The surface this nanobody covers is a largely hydrophobic patch formed by neighbouring helices, with charged residues at its rim. It belongs to a domain-sized sequence from Vicia villosa paired amphipathic helix protein Sin3-like 1. Everything said here about structures and binding is computed, not measured.

The target: MTKKLCATCAKKRPVVNFEHASKFISKVNVRFRRARHRHIYTKFLETLIMYLDGENTVDGVCKEVYSLFEGHDDLIDGFNDFLP

The starting nanobody: QVKLEESGGGLVQAGRSLRLSCAASEHLLSFGALGWFRQAPGKERESVAVIYVEFGIISYADSVKGRFTISRDNAKKTLYLQMNSLKPEDTAVYYCAARSRDRPKEWSWGQGTQVTVSS

Structure prediction before any mutation:
């Protein structure tokens, strides 16, 4: 079983600004705006909020997000640069 | 220590609106998150609306979505909660809260302002 490692989890904490984070979240929002896929965006936000609230670890966030974005390599790449 | 002071609470009829304000002693951009929480008698304190400052995310409790709007005025160091279409079940003490990015479970709290919604 190949385990995909989250590059965001391994990074030193980059300087994150509102514009960079907002842009990425908007990209995810647009990608999954259709009703049949909307649950992906909702779950992404829920997962991120749990992390920001200290209710989930970086490893837990990465596992969930990589599962949610399966088949969307550009979103996985963007996420790897996103979280501080 | 950050100081948070709420105002704008009171008695209001169901279906009406109320705007809460929270004055902070520090610049709002210095926080990781800013929010409004509430506690009704006999219930646990619950999140109502939170701004995750660095990420530009706003989260609302399902019970208030479409009725309440959180906003801020950075120049005035003030956080707001616009509460529309109020219901008796919105009756609670409302708390302004702020936390640093590095301590996500350590909220600083105001003293609270009572909101009472009568039918």

Residues are numbered sequentially along each chain, not by an antibody scheme. Initially, the binder's CDR2 loop covers the patch while CDR3 sits beside target Asp53. Each candidate mutates the current lead, the best binder so far.

## Candidate 1

Do I58T in CDR2 and S100D in CDR3, where neither old residue steadily touches the target, impair binding? No, predicted binding improves greatly, and this becomes the current lead.

The new residues make no steady contact either, but binder Arg101 gains hydrogen bonds to the backbone of target Arg13 and Pro14, and binder Arg99 packs against target Asp53. The benefit may be indirect, through loop shape.

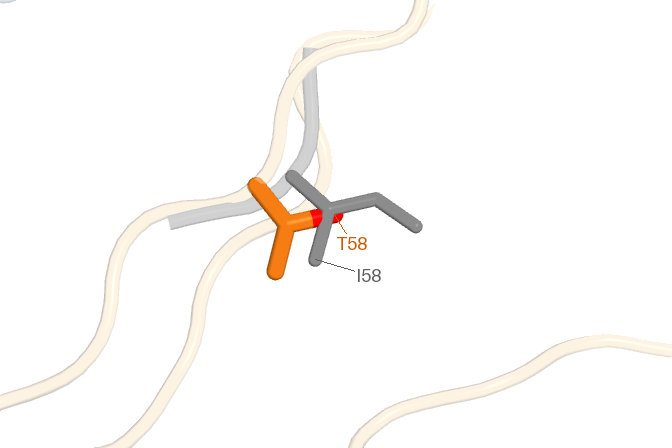
I58T, with no target residue near enough to draw; close-ups show old side chains in gray, new in orange and the target in blue. Dashes in these pictures mark polar contacts in a single prediction; the description keeps to bonds found in a majority of the models.

## Candidate 2

Binder Tyr52 rests on target Ile49, Leu52 and Asp53, hydrogen-bonding to the last. Binder Glu54 forms a salt bridge with target Arg13 and touches Val16. With Y52Q and E54R, is the complex more or less stable? Far less stable, the prediction says.

No reliable binding arrangement emerges. Losing the ring and bringing positive charge toward target Arg13 could both hurt.

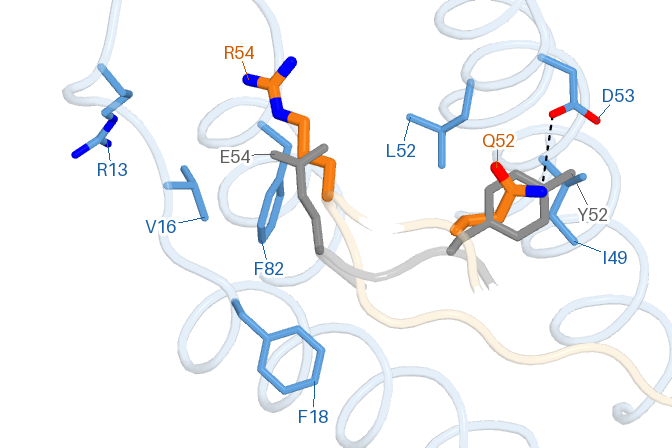
Y52Q and E54R near target Arg13, Ile49, Leu52 and Asp53.

## Candidate 3

Binder Phe55 nestles among target Ala21, Ile25, Leu48, Leu52 and Phe82, while binder Gly56 and Ser59 graze target Phe18 and Ile49, respectively. What do F55I, G56R and S59N do to binding? They sharply weaken predicted binding.

Ile55 reaches only target Ile25 and Leu52, probably underfilling the pocket. Arg56 brushes target Ser22 and Asn59 meets target Ile49, but binder Glu54 loses its salt bridge.

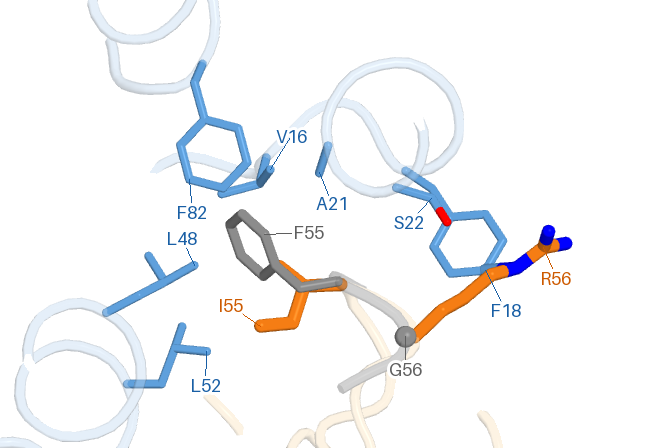
F55I and G56R near target Phe18, Ala21, Leu52 and Phe82.

## Candidate 4

Do Y52I and G56F, replacing the tyrosine bonded to target Asp53 and the glycine near target Phe18, impair binding? Yes, predicted binding suffers badly.

The binder's placement becomes uncertain. Isoleucine cannot supply that hydrogen bond, and phenylalanine may crowd the loop.

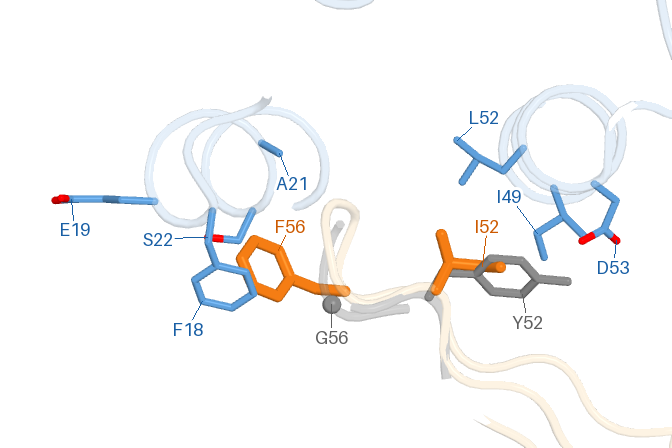
Y52I and G56F, overlaid on the lead's pose, near target Phe18 and Asp53.

## Candidate 5

F55V changes the pocket residue, and K105H replaces a CDR3 lysine that touches target Gly54 and pairs with Glu55. Would the complex be more or less stable? Much less stable, as modelled.

Val55 misses target Leu48 and Phe82. His105 hydrogen-bonds to the backbone of target Gly54 but forms no salt bridge. Either loss could matter.

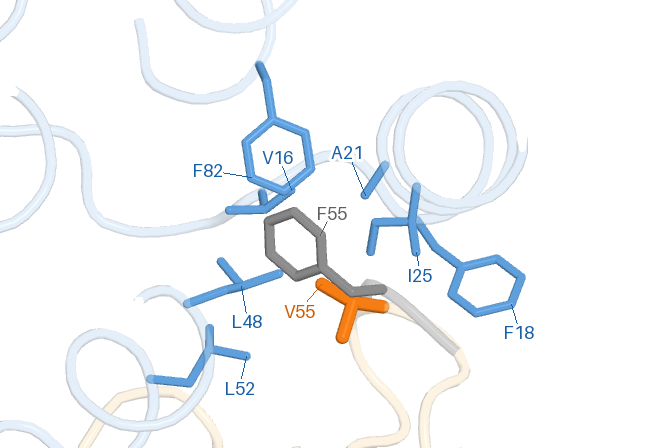
F55V among target Ala21, Ile25, Leu48, Leu52 and Phe82.

## Candidate 6

Binder Arg99 forms a salt bridge with target Asp53 and a hydrogen bond to the backbone of Leu52. What does R99D, together with F55I in the pocket, do to binding? It is predicted to weaken binding severely.

No dependable pose remains. Aspartate likely repels target Asp53, compounding the smaller pocket residue.

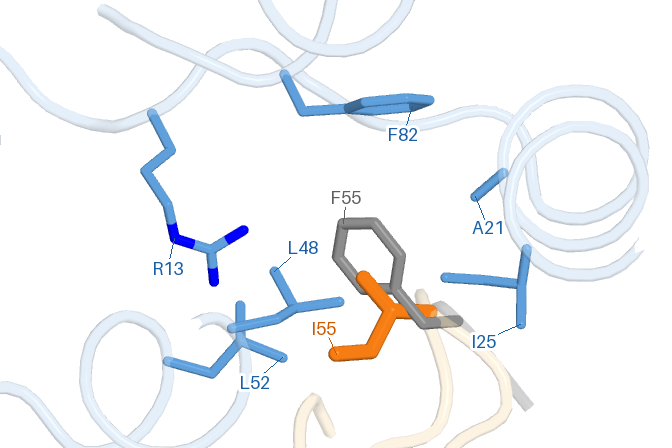
F55I, overlaid on the lead's pose, near target Ile25, Leu48 and Phe82.

## Candidate 7

Binder Ile57 lies against target Ile25, Leu45 and Ile49, and binder Arg101 bonds to the backbone of target Arg13 and Pro14. Do I57V and R101F impair binding? Yes, predicted binding falls, though less steeply.

Val57 keeps all those partners, while Phe101 only skims target Lys11, Lys12 and Arg13. The lost hydrogen bonds may contribute, though the mutations are not separated.

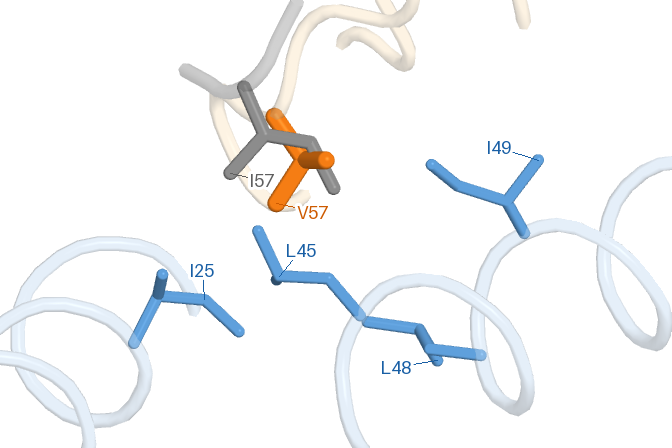
I57V beside target Ile25, Leu45 and Ile49.

## Candidate 8

G56R and S59T alter light contacts with target Phe18 and Ile49, while R99H replaces the charged partner of target Asp53. Is the complex more or less stable? It is computed to be far less stable.

The binder finds no convincing position. Histidine, shorter and mostly neutral, probably cannot sustain the salt bridge.

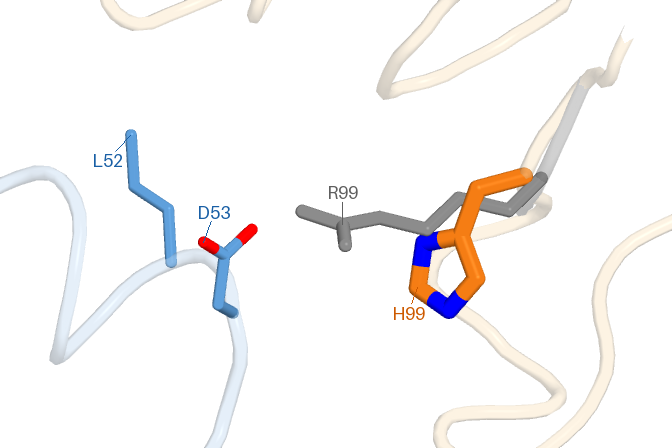
R99H, overlaid on the lead's pose, near target Leu52 and Asp53.

## Candidate 9

What do Y52R and E54D, replacing the ring over target Ile49 and the partner of target Arg13, do to binding? Predicted binding drops steeply.

Arg52 gains a salt bridge with target Asp53 but loses Ile49. Asp54 still touches target Val16 but seems too short to pair with Arg13. Binder Arg101 also loses its hydrogen bonds to the target backbone.

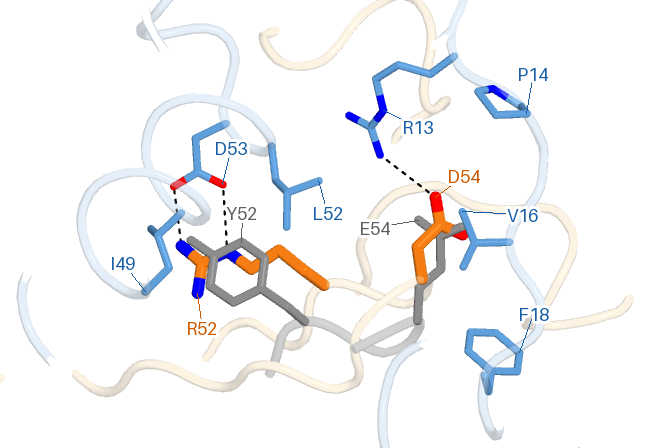
Y52R and E54D near target Arg13, Val16, Ile49 and Asp53.

## Candidate 10

Y52R, E54F and K105S replace the binder's partners for target Asp53, Arg13 and Glu55, respectively. Do they impair binding? Yes, heavily, according to the prediction.

The complex has no trustworthy pose, plausibly because a ring and two salt bridges disappear together.

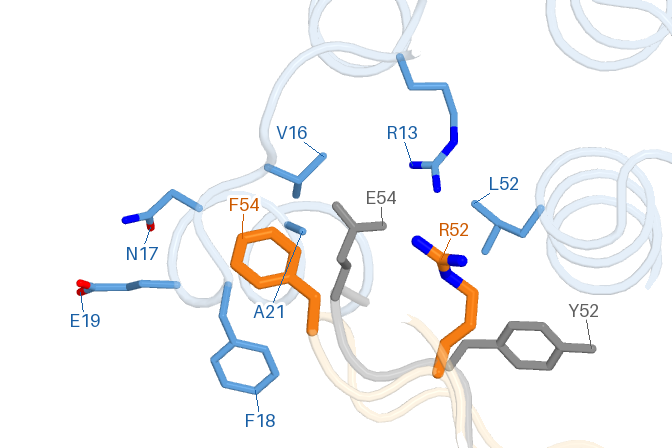
Y52R and E54F, overlaid on the lead's pose, near target Arg13, Val16 and Leu52.

## Candidate 11

Binder Tyr52 and Arg99 both engage target Asp53, and binder Asp102 touches target Lys12. With Y52H, R99K and D102Q, would the complex be more or less stable? More stable in the prediction, making this the current lead.

His52 keeps a ring on target Ile49 and Leu52 and a hydrogen bond to Asp53. Lys99 preserves the salt bridge, while Gln102 grazes target Arg13. Binder Leu29 and Val53 now pack against target Phe18, which may outweigh the loss of binder Glu54's salt bridge and Arg101's backbone bonds. No single mutation can be credited.

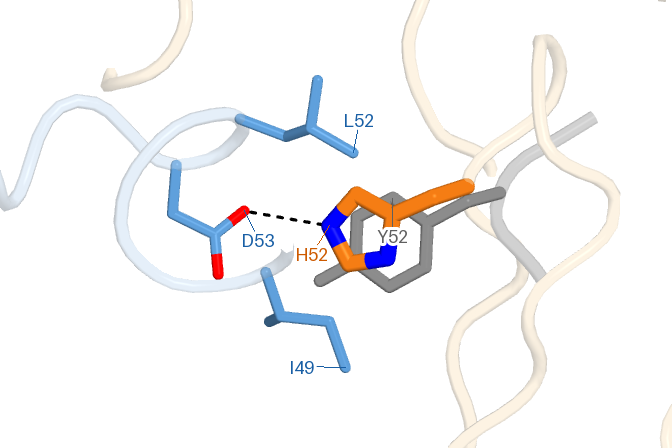
Y52H beside target Ile49, Leu52 and Asp53.

## Candidate 12

Binder Leu29, in CDR1, leans on target Phe18, while binder Asp100 has no steady partner. What do L29S and D100G do to binding? They greatly weaken computed binding.

The pose is no longer well defined. Serine offers little hydrophobic surface, and glycine may loosen CDR3.

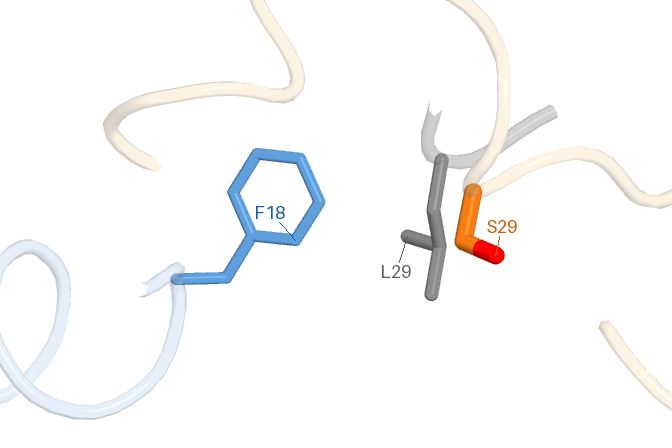
L29S beside target Phe18.

## Candidate 13

Do V53Y, K99Y and K105N, at positions contacting target Phe18, Asp53 and Gly54 respectively, impair binding? Yes, the predicted loss is large.

No clear binding mode appears. Tyr53 may be too bulky, and Tyr99 cannot form the salt bridge.

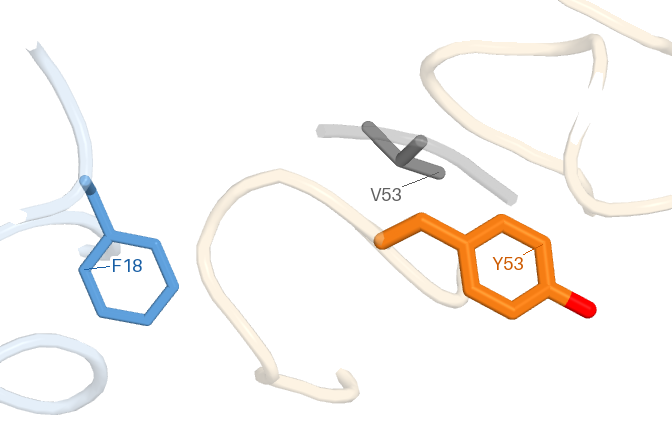
V53Y beside target Phe18.

## Candidate 14

F55H changes the pocket residue, while R101I and K105G replace residues that skim target Val16 and touch Gly54, respectively. Is the complex more or less stable? It is expected to be much less stable.

The binder cannot be placed reliably. Histidine retains a ring but is probably too polar for this pocket.

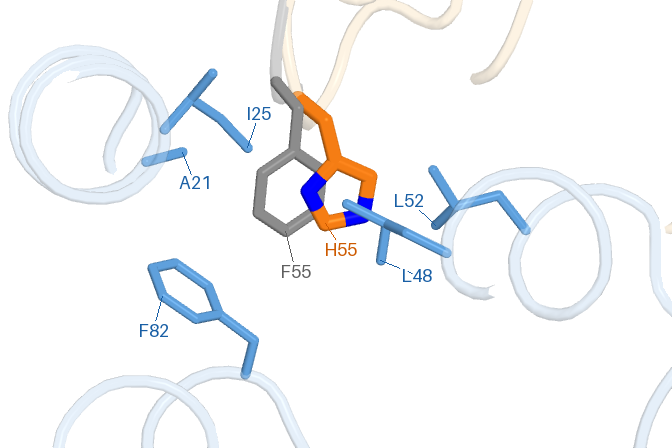
F55H, overlaid on the lead's pose, among target Ala21, Ile25, Leu48 and Phe82.

## Candidate 15

Binder Ser30 and Asp100 lack steady contacts, and binder Pro104 sits against target Asp53 and Gly54. What do S30R, D100E and P104L do to binding? Modelled binding becomes far weaker.

The binder shifts. Arg30 meets target Arg13, making a backbone hydrogen bond but bringing like charges together. Glu100 has no steady partner, and Leu104 only brushes target Gly54. Binder Arg103 reaches target Tyr51 and Asn56, but binder Lys99 loses its salt bridge. The proline may have been holding CDR3 in shape.

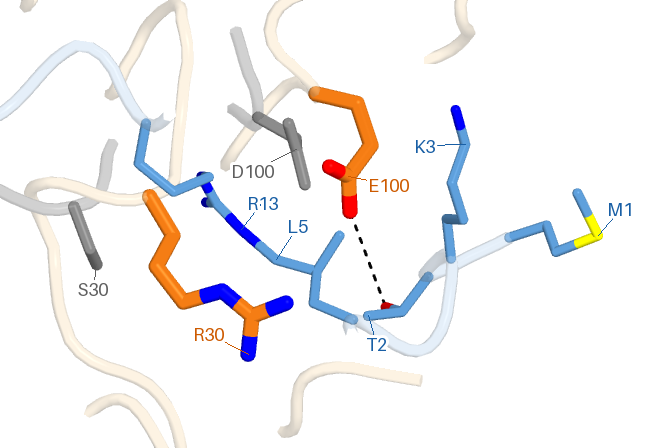
S30R and D100E near target Lys3, Leu5 and Arg13.

## Candidate 16

Binder Ile57 now contacts target Leu45, Leu48 and Ile49. Does I57L, with S30K at a position lacking steady contact, impair binding? Yes, predicted binding is much worse.

The pose becomes doubtful. Leucine's different branching may fit poorly, or lysine may repel target Arg13.

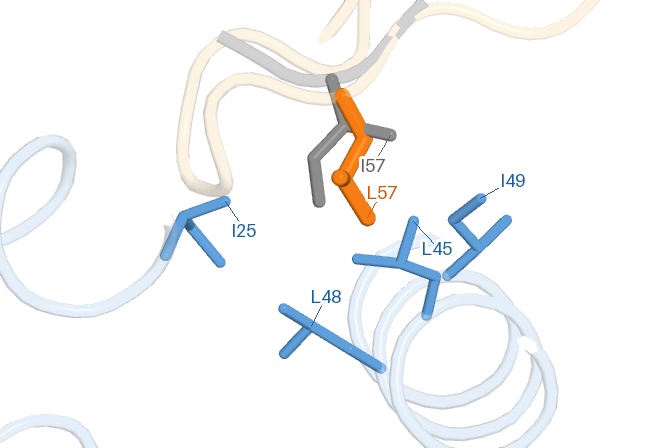
I57L, overlaid on the lead's pose, near target Leu45, Leu48 and Ile49.

## Candidate 17

L29V changes the contact with target Phe18, and I57V the contact with target Leu45, Leu48 and Ile49. Would the complex be more or less stable? Far less stable, by prediction.

No credible pose results. Shortening both side chains may leave the hydrophobic packing too loose.

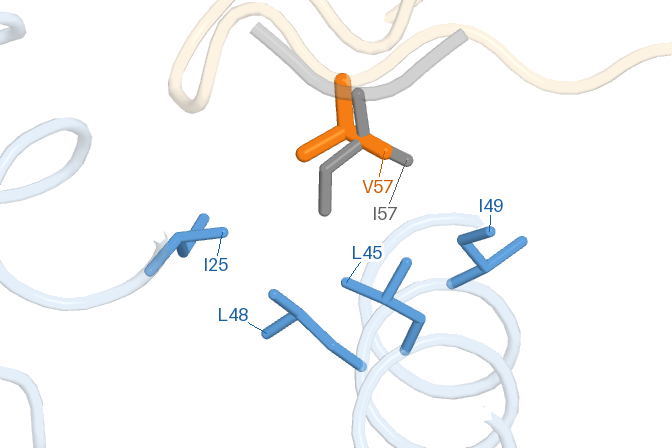
I57V near target Leu45, Leu48 and Ile49.

## What the target wants

Candidate 11 is the best overall, carrying Y52H, I58T, R99K, S100D and D102Q. It is predicted to bind far better than the start, with a confidently modelled interface.

Its sequence: QVKLEESGGGLVQAGRSLRLSCAASEHLLSFGALGWFRQAPGKERESVAVIHVEFGITSYADSVKGRFTISRDNAKKTLYLQMNSLKPEDTAVYYCAAKDRQRPKEWSWGQGTQVTVSS

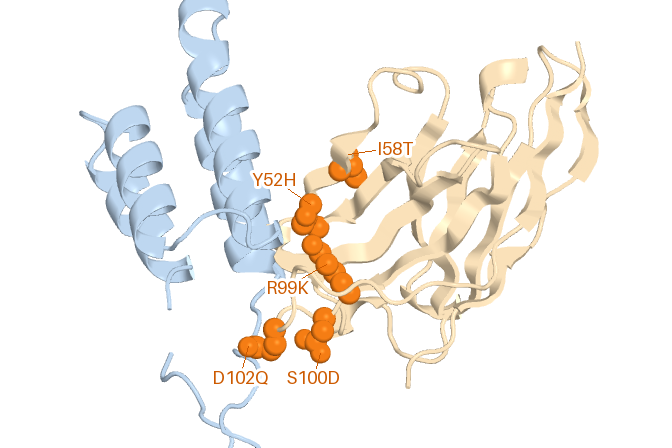
The final complex, with the target pale blue, the binder pale orange and mutated side chains as orange spheres.

Since mutations come in groups, preferences at single positions are inferences. The predictions favor a hydrophobic centre: binder Phe55 filling the pocket between target Ala21, Ile25, Leu48, Leu52 and Phe82, binder Ile57 beside it, and binder Leu29 and Val53 against target Phe18.

At the rim, they favor a hydrogen-bonding ring at binder position 52, histidine or tyrosine, and a long positive side chain at 99, lysine or arginine, both facing target Asp53. Binder Glu54 covers target Val16, while binder Pro104 and Lys105 rest on target Gly54.

They disfavor smaller or polar replacements at binder positions 29, 55 and 57, bulk at 56, loss of the positive charge at 99, and added positive charge at 30 or 54, near target Arg13.